# Mutations in a minibinder against the trigger factor FKBP-type domain

The binder covered a surface where β-strands, short helical turns and loops meet, forming a patch rich in aromatic side chains with polar and charged residues around it. That surface belongs to the FKBP-type PPIase domain of trigger factor from Chlorobium phaeobacteroides. All structures and binding changes described here were computed, not measured in the lab.

Target sequence: TDTVIGDVEKLDAAGEPEEGGKTENHHFNLEYLPEDNPFRISLEGAKAGETVNVATTQKDPNTPVVSYRITVKEVKRLELP

Starting binder sequence: SNMSPAQIILIARIVQQLLLNEPDKDAEKAVDRALKAADNGASPKELVRLMRDVYDKVKKAGRTEARKLLEQMFAED

Structure prediction before any mutation:
Amino acid sequence: TDTVIGDVEKLDAAGEPEEGGKTENHHFNLEYLPEDNPFRISLEGAKAGETVNVATTQKDPNTPVVSYRITVKEVKRLELP
Amino acid sequence: SNMSPAQIILIARIVQQLLLNEPDKDAEKAVDRALKAADNGASPKELVRLMRDVYDKVKKAGRTEARKLLEQMFAED
């Protein structure tokens, strides 16, 4: 099971990074995310250097989608070789 | 190192997504409180305190995936 390490930028409504919304080197342990989770869907199979966009689902349809851009820096497979 | 407000907010958002699949009113309210406090400029210390409440609620509700995610932030008793 993969751990993805990346820089995560919260995006505004125009799709631009928000000031102060960046998390560097966040560790995504994909095993803790269900297969239908938007972070898992976007990061499964991603490679170092790749950039992916994740849009979060809101329970209330009147609440705007919150989106993130993730730049993958490293992918670790814990039981290799 | 110190957890930044951006990282706390990210974790809160991921937990919010997990709760869409396994709803719990108390945990959802706790997450919303943390996100609103972040919007209002709450300190990282206050945000961590609010996220501990999220952790307690997801544990009480038996929300395994949310609990496991938050255990990376908080040690178990």

The 77-residue binder made most of its contacts through helix 1. Its Leu10, Ile11 and Ile14 lay on the patch formed by target Val8, His26, Phe39 and Tyr68, while its Gln17 and Leu20 reached the target loop from Thr56 to Lys59. Binder helix 4 rested beside target Tyr32. Each variant was made from the running best, initially the starting design, and compared with it. Mutations always refer to binder positions.

## Ile14Tyr

Ile14Tyr, within the binding region of helix 1, was predicted to strongly disfavor binding. The isoleucine had rested against target Phe39, whereas the variant could not be placed reliably on the target. A larger ring with a polar hydroxyl may not fit this hydrophobic spot. Ile14 was kept.

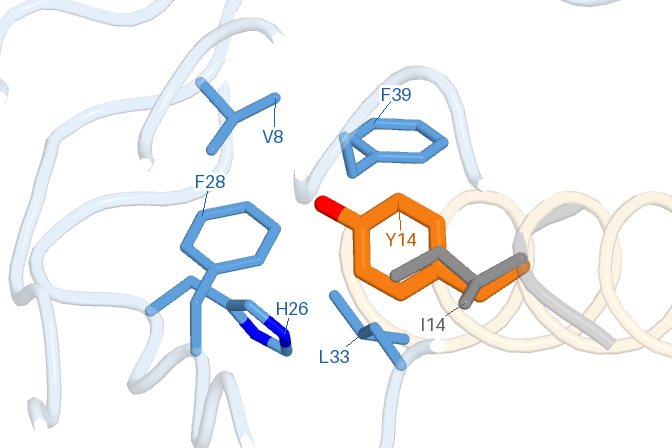
Ile14Tyr laid onto the earlier pose, with the old side chain gray, the new one orange and target residues, including Phe28 and Phe39, blue. Throughout, dashed lines are the polar contacts of just the one model drawn; the text goes by what most predictions agree on, which may be fewer bonds.

## Gln17Lys

Benchmarked against the running best, the Gln17Lys variant ranked far lower for predicted binding. The helix 1 glutamine had touched target Pro38, Thr56 and Thr57 and hydrogen-bonded to the Thr57 backbone. No dependable pose emerged with lysine, whose length and charge may suit this site poorly. Gln17 stayed.

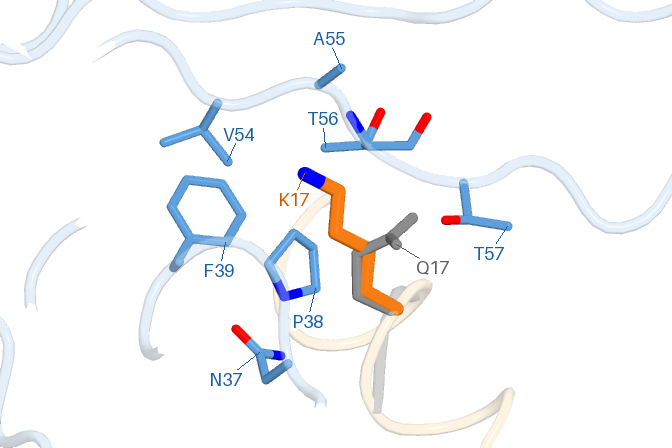
Gln17Lys superimposed on the earlier pose, near target Pro38, Thr56 and Thr57.

## Leu18Ser/Glu28Trp

In this binder, Leu18Ser/Glu28Trp sharply reduced predicted binding and was dropped. Leu18 on helix 1 had leaned on target Pro34, and Glu28 on helix 2 had formed a salt bridge with target Lys59. The variant's placement was uncertain. Removing a hydrophobic side chain or replacing an acid with a bulky ring could each have hurt, and the two were not separated.

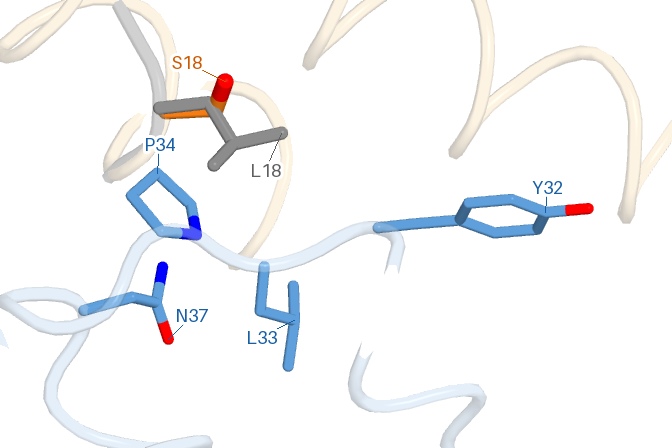
Leu18Ser laid onto the earlier pose, beside target Leu33 and Pro34.

## Ala6Met/Gln16Arg

Modelled engagement of the target by the Ala6Met/Gln16Arg variant waned, and the pair was discarded. Ala6, early in helix 1, had sat against target Gly21 and made a backbone hydrogen bond to target Thr23. The variant adopted a different pose, in which methionine found no lasting contact and binder position 16 grazed target His26 instead of Gln58. Either mutation could have driven the shift.

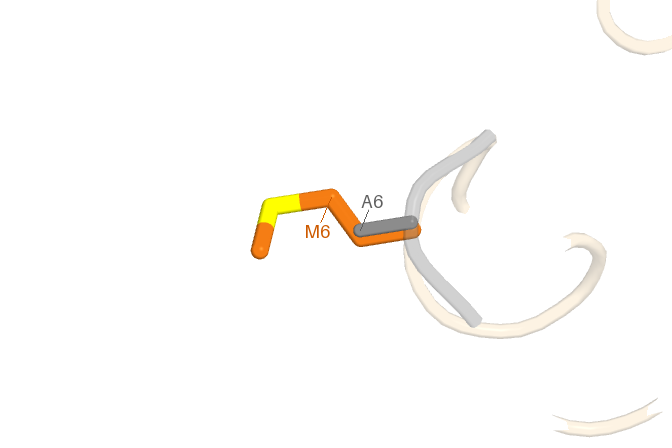
Ala6Met with the old binder laid onto the new pose and no target residue near enough to draw.

## Ile9Glu

The Ile9Glu mutant showed enhanced predicted binding and became the running best. The helix 1 isoleucine had only brushed target Tyr68, but glutamate lay along target Lys10 and formed a salt bridge with it, which probably explains the gain. Elsewhere, binder Arg13 gained a hydrogen bond to target Tyr68, though it also came near the like charge of Lys10. Binder Leu18 picked up target Leu33, and binder Glu65 left target Pro34.

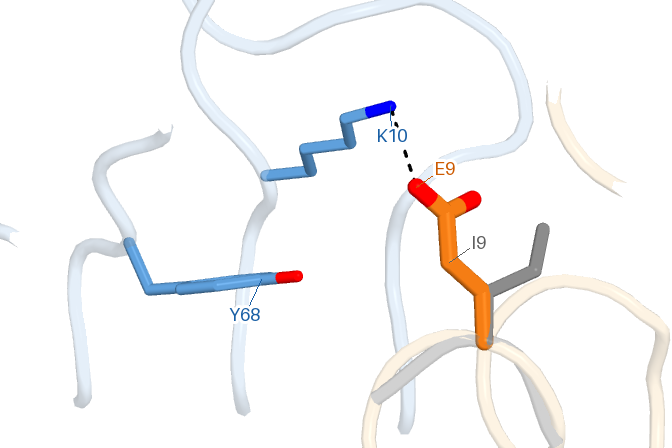
Ile9Glu with target Lys10 and Tyr68.

## Gln17Ser

Gln17Ser had a roughly neutral influence on predicted binding and was not adopted. Serine traded the glutamine's contacts for a hydrogen bond to target Asn37, and binder Arg13 lost its contact with target Thr56 and its hydrogen bond to Tyr68. Set beside the lysine result, this suggests that the site accepts uncharged polar side chains of different lengths.

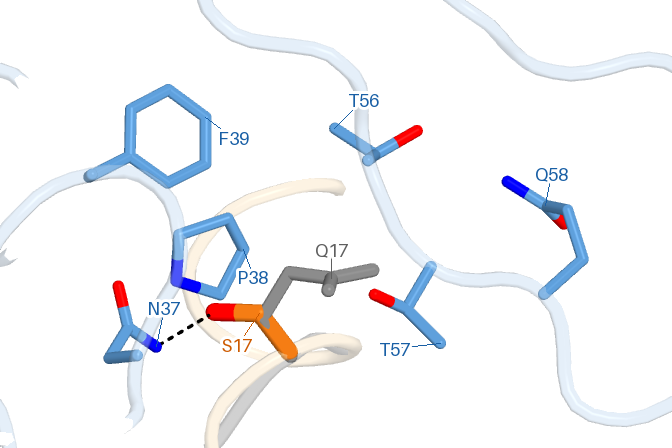
Gln17Ser with target Asn37, Pro38, Thr56 and Thr57.

## Leu20Tyr/Glu28Ser

Compared with the running best, Leu20Tyr/Glu28Ser ranked about equally for predicted binding and was set aside. Late in helix 1, tyrosine kept the leucine's contacts with target Thr57 and Lys59 and added a hydrogen bond to the Lys59 backbone. Serine gave up the salt bridge to that lysine. A gain and a loss may have cancelled, or neither mattered much.

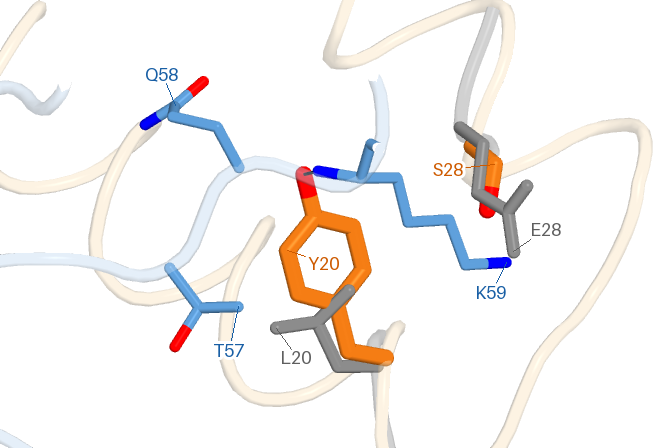
Leu20Tyr/Glu28Ser beside target Thr57, Gln58 and Lys59.

## Gln16Tyr

In this binder, Gln16Tyr did not appreciably alter predicted binding. The helix 1 glutamine had scarcely reached target Gln58, while tyrosine hydrogen-bonded to the backbone of target Lys59. Hydrogen bonds at an interface edge compete with water, which may be why this one added little. Gln16 remained.

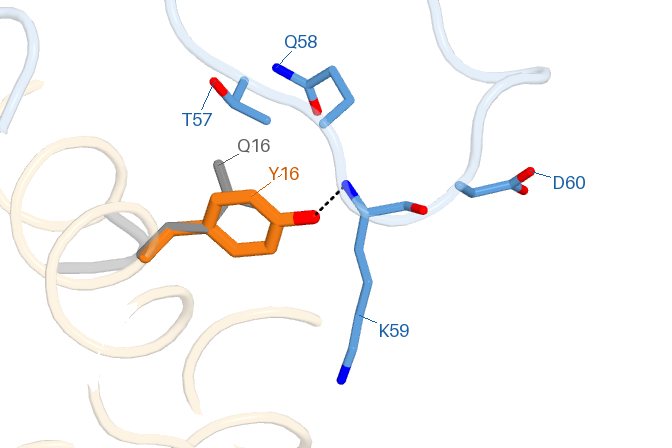
Gln16Tyr beside the target loop from Thr57 to Asp60.

## Leu20Glu

Predicted engagement of the target weakened with Leu20Glu, so leucine stayed. Glutamate hydrogen-bonded to target Thr57 and Lys59, but its packing moved from Thr57 and Lys59 to Gln58 and Lys59. Binder helix 4 gained contacts, while binder Arg13 loosened from target Thr56 and Tyr68, and binder Ile14 left target Phe28. The added polar bonds apparently did not repay the lost packing.

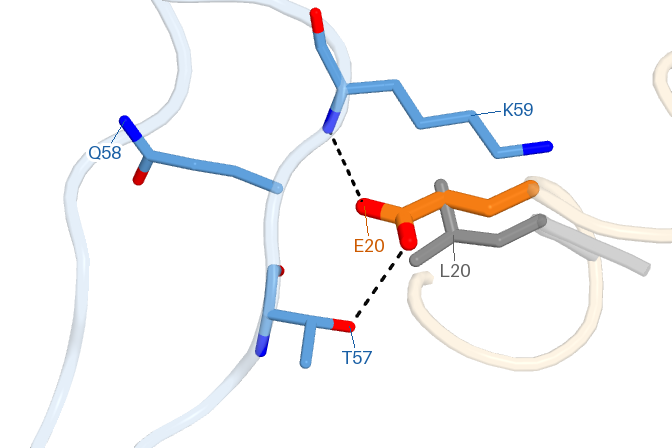
Leu20Glu with target Thr57, Gln58 and Lys59.

## Ala6Ser/Lys68Phe

In the Ala6Ser/Lys68Phe mutant, predicted binding was essentially preserved. Serine stayed against target Gly21 and added hydrogen bonds to target Thr23 and the Lys22 backbone. On binder helix 4, phenylalanine rested on target Tyr32 as lysine had. Both side chains seemed to be accommodated, but neither was carried forward.

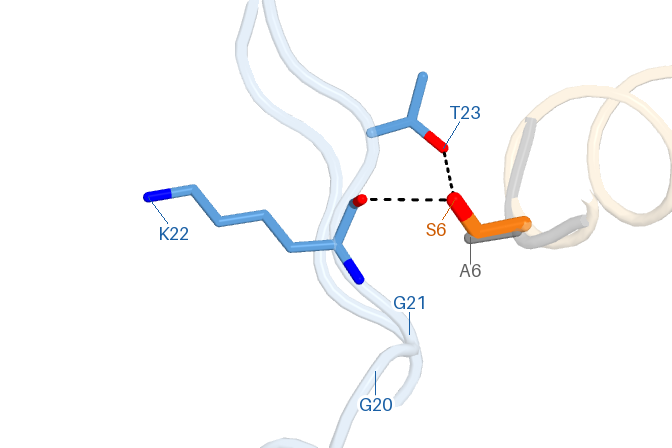
Ala6Ser beside target Gly20, Gly21, Lys22 and Thr23.

## Glu9Asp

Glu9Asp, within the binding region, had little influence on computed binding. The shorter acid retained both the packing and the salt bridge with target Lys10 and added a hydrogen bond to target Tyr68. Negative charge therefore seemed to matter more than length here. Glu9 was retained.

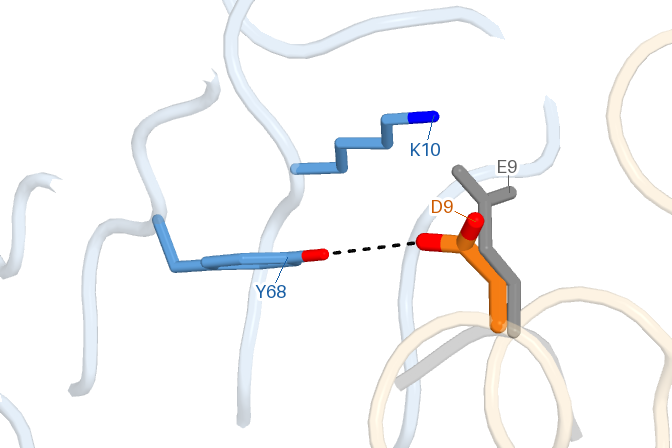
Glu9Asp with target Lys10 and Tyr68.

## Glu9Phe

Benchmarked against the running best, Glu9Phe ranked far lower for predicted binding and was rejected. Phenylalanine still touched target Lys10 but could not pair with its charge. Binder Arg13 lost its hydrogen bond to target Tyr68 and binder Ile14 left target Phe28, although helix 4 gained contacts. Packing against the lysine appeared to be no substitute for a salt bridge.

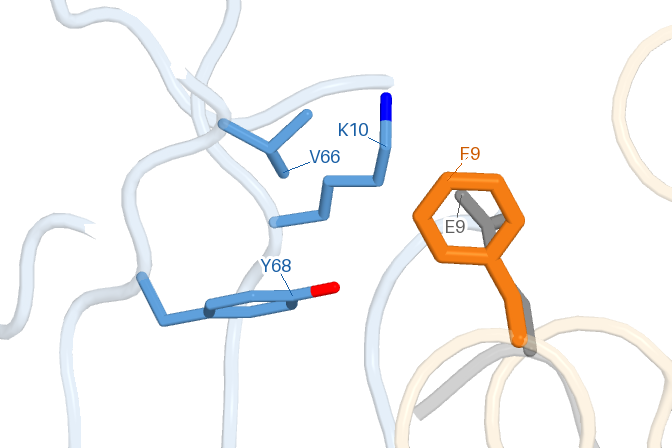
Glu9Phe with target Lys10, Val66 and Tyr68.

## Leu20Trp

In this binder, Leu20Trp reduced predicted binding and was not kept. Tryptophan lay against target Gln58 and Lys59, and both it and binder Gln17 lacked the earlier packing on target Thr57. Leucine and tyrosine at position 20 had packed against that threonine, whereas glutamate and tryptophan did not, suggesting that this contact matters.

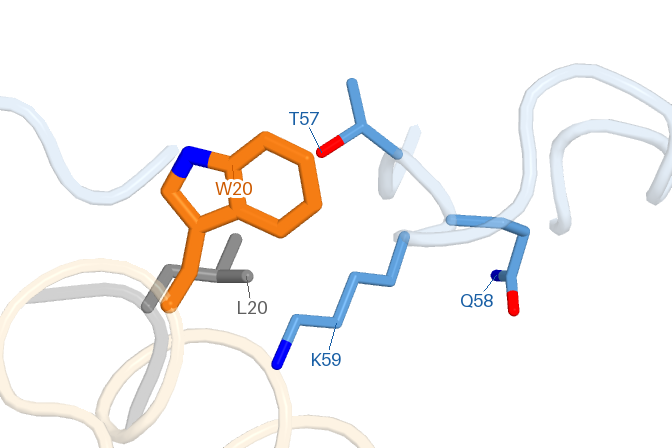
Leu20Trp with target Thr57, Gln58 and Lys59.

## Glu65Asn/Asp77Gln

Modelled engagement of the target by the Glu65Asn/Asp77Gln variant intensified, making it the running best. On helix 4, asparagine touched target Tyr32 just as glutamate had. Position 77, at the binder's C-terminus, had no persistent target contact before or after. The contacts do not explain the gain. Removing negative charge may have helped against an acidic target, but neither mutation can be credited alone.

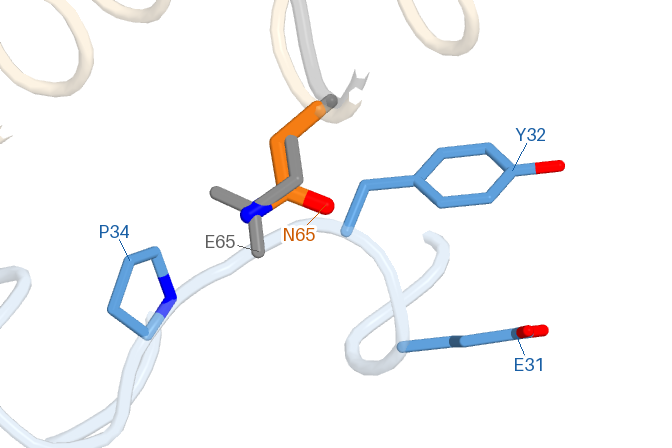
Glu65Asn with target Glu31, Tyr32 and Pro34.

## Leu69Tyr

The Leu69Tyr mutant kept about the same predicted binding and was not taken further. The helix 4 leucine had only skimmed target Tyr32 and Leu33, while tyrosine packed against both and hydrogen-bonded to target His26. However, binder Gln7 lost its own hydrogen bond to that histidine and binder Gln17 left target Pro38, possibly offsetting the additions.

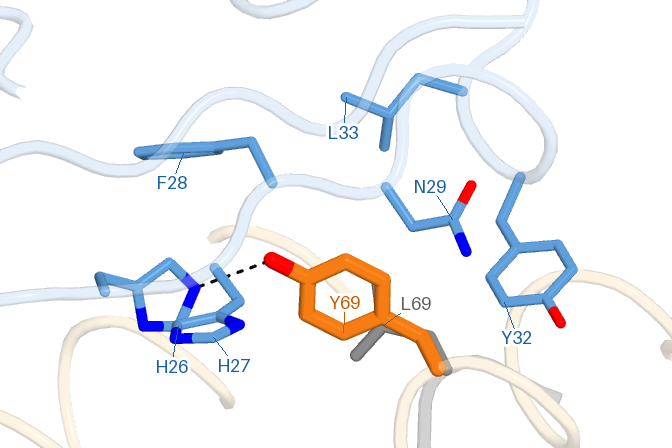
Leu69Tyr with target His26, Tyr32 and Leu33.

## Glu9Ile

Glu9Ile, which restored the starting residue, was predicted to disfavor binding. The packing and salt bridge with target Lys10 gave way to a glancing contact with target Tyr68. Binder Arg13 also lost its contact with target Thr56 and its hydrogen bond to Tyr68. This supported the value of an acid at position 9, and glutamate stayed.

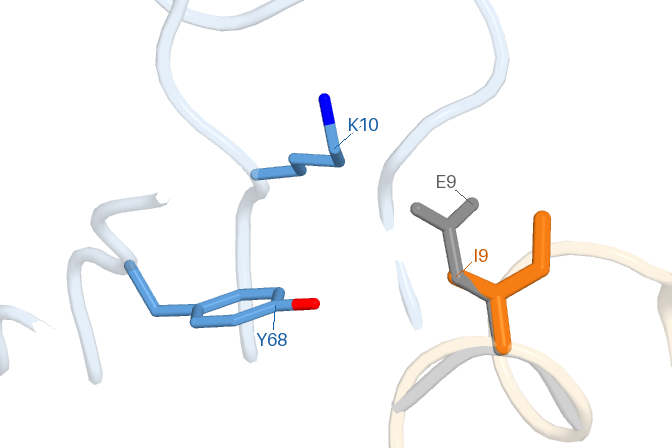
Glu9Ile with target Lys10 and Tyr68.

## Leu10Phe

Against the running best, the Leu10Phe variant ranked lower for predicted binding. In the middle of the interface, phenylalanine kept the leucine's contacts with target Val8, His26, Phe39 and Tyr68 and also reached Phe28. Meanwhile binder Ile14 lost target Phe28, binder Gln17 lost target Pro38, and binder Gln7 lost its hydrogen bond to His26. The ring may have crowded an already filled site. Leu10 was kept.

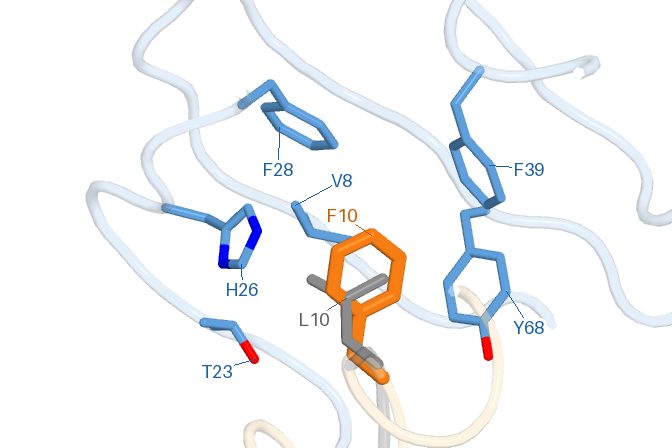
Leu10Phe among target Val8, His26, Phe28, Phe39 and Tyr68.

## Ile11Tyr

In this binder, Ile11Tyr boosted predicted binding and was carried forward. Both side chains met target His26 from helix 1, but an aromatic ring may offer the histidine a better face to lie against. Helix 4 may also have contributed, as binder Leu69 settled on target Tyr32 and binder Gln72 hydrogen-bonded to the backbone of target His27. Binder Gln17 lost contact with target Pro38.

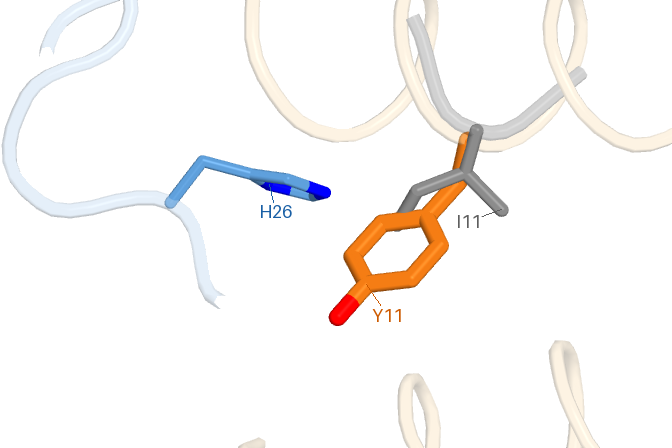
Ile11Tyr with target His26.

## Arg13Tyr

Predicted engagement of the target by the Arg13Tyr variant persisted nearly unchanged, and arginine stayed. The helix 1 tyrosine kept contact with target Val66 and Tyr68 and removed the like-charge approach to target Lys10, but lost the Thr56 contact and the Tyr68 hydrogen bond. Binder Gln7, Gln16 and Gln17 gained contacts, while binder Leu10 left target Thr23 and binder Asp39 lost a salt bridge to Lys10. These changes may have balanced out.

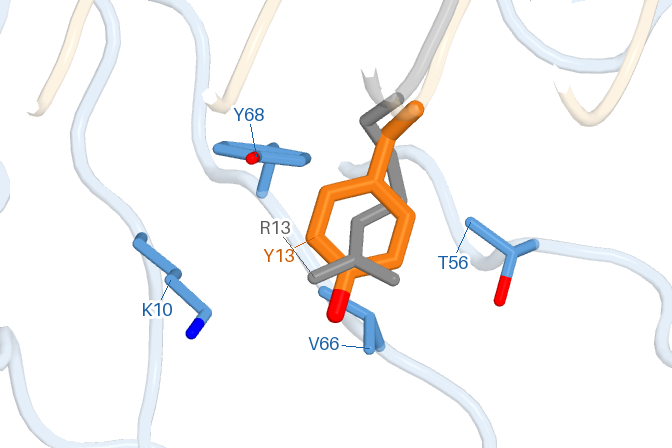
Arg13Tyr with target Lys10, Thr56, Val66 and Tyr68.

## Ile9Glu/Ile11Tyr/Glu65Asn/Asp77Gln

The best design overall carried Ile9Glu/Ile11Tyr/Glu65Asn/Asp77Gln. It ranked far above the start for predicted binding, and its interface was modelled with confidence.

Final binder sequence: SNMSPAQIELYARIVQQLLLNEPDKDAEKAVDRALKAADNGASPKELVRLMRDVYDKVKKAGRTNARKLLEQMFAEQ

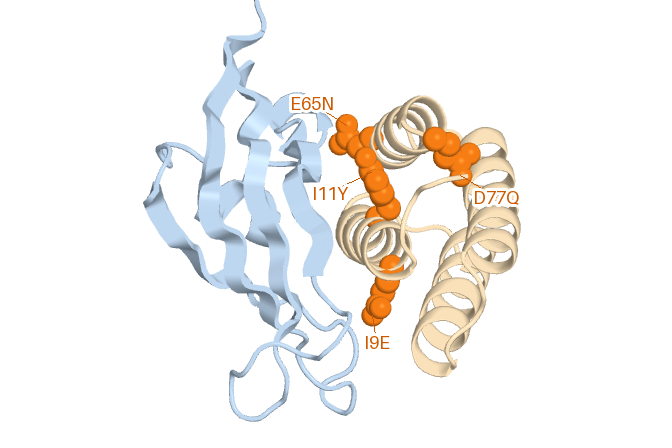
The whole final complex, with the target pale blue, the binder pale orange and side chains that differ from the start as orange spheres.

## What the predictions favored

The predictions favored a binder helix with aliphatic Leu10 and Ile14 on the patch around target Phe39, flanked by a tyrosine at position 11 against target His26 and an acid at position 9 paired with target Lys10. Glutamate and aspartate served about equally there. Further along, they favored an uncharged polar residue at binder position 17 and a side chain at 20, such as leucine, that packed against target Thr57. Binder Asn65 and Gln77 were favored as a pair, while positions 13, 16 and 69 accepted tyrosine without benefit.

The changes to avoid, by these predictions, were phenylalanine at binder position 10, tyrosine at 14, hydrophobic residues at 9, lysine at 17, and glutamate or tryptophan at 20. Keeping position 6 small and position 18 hydrophobic looked prudent, although both were tested only alongside other mutations. Extra hydrogen bonds alone were a poor guide, since several variants added them with no gain in predicted binding.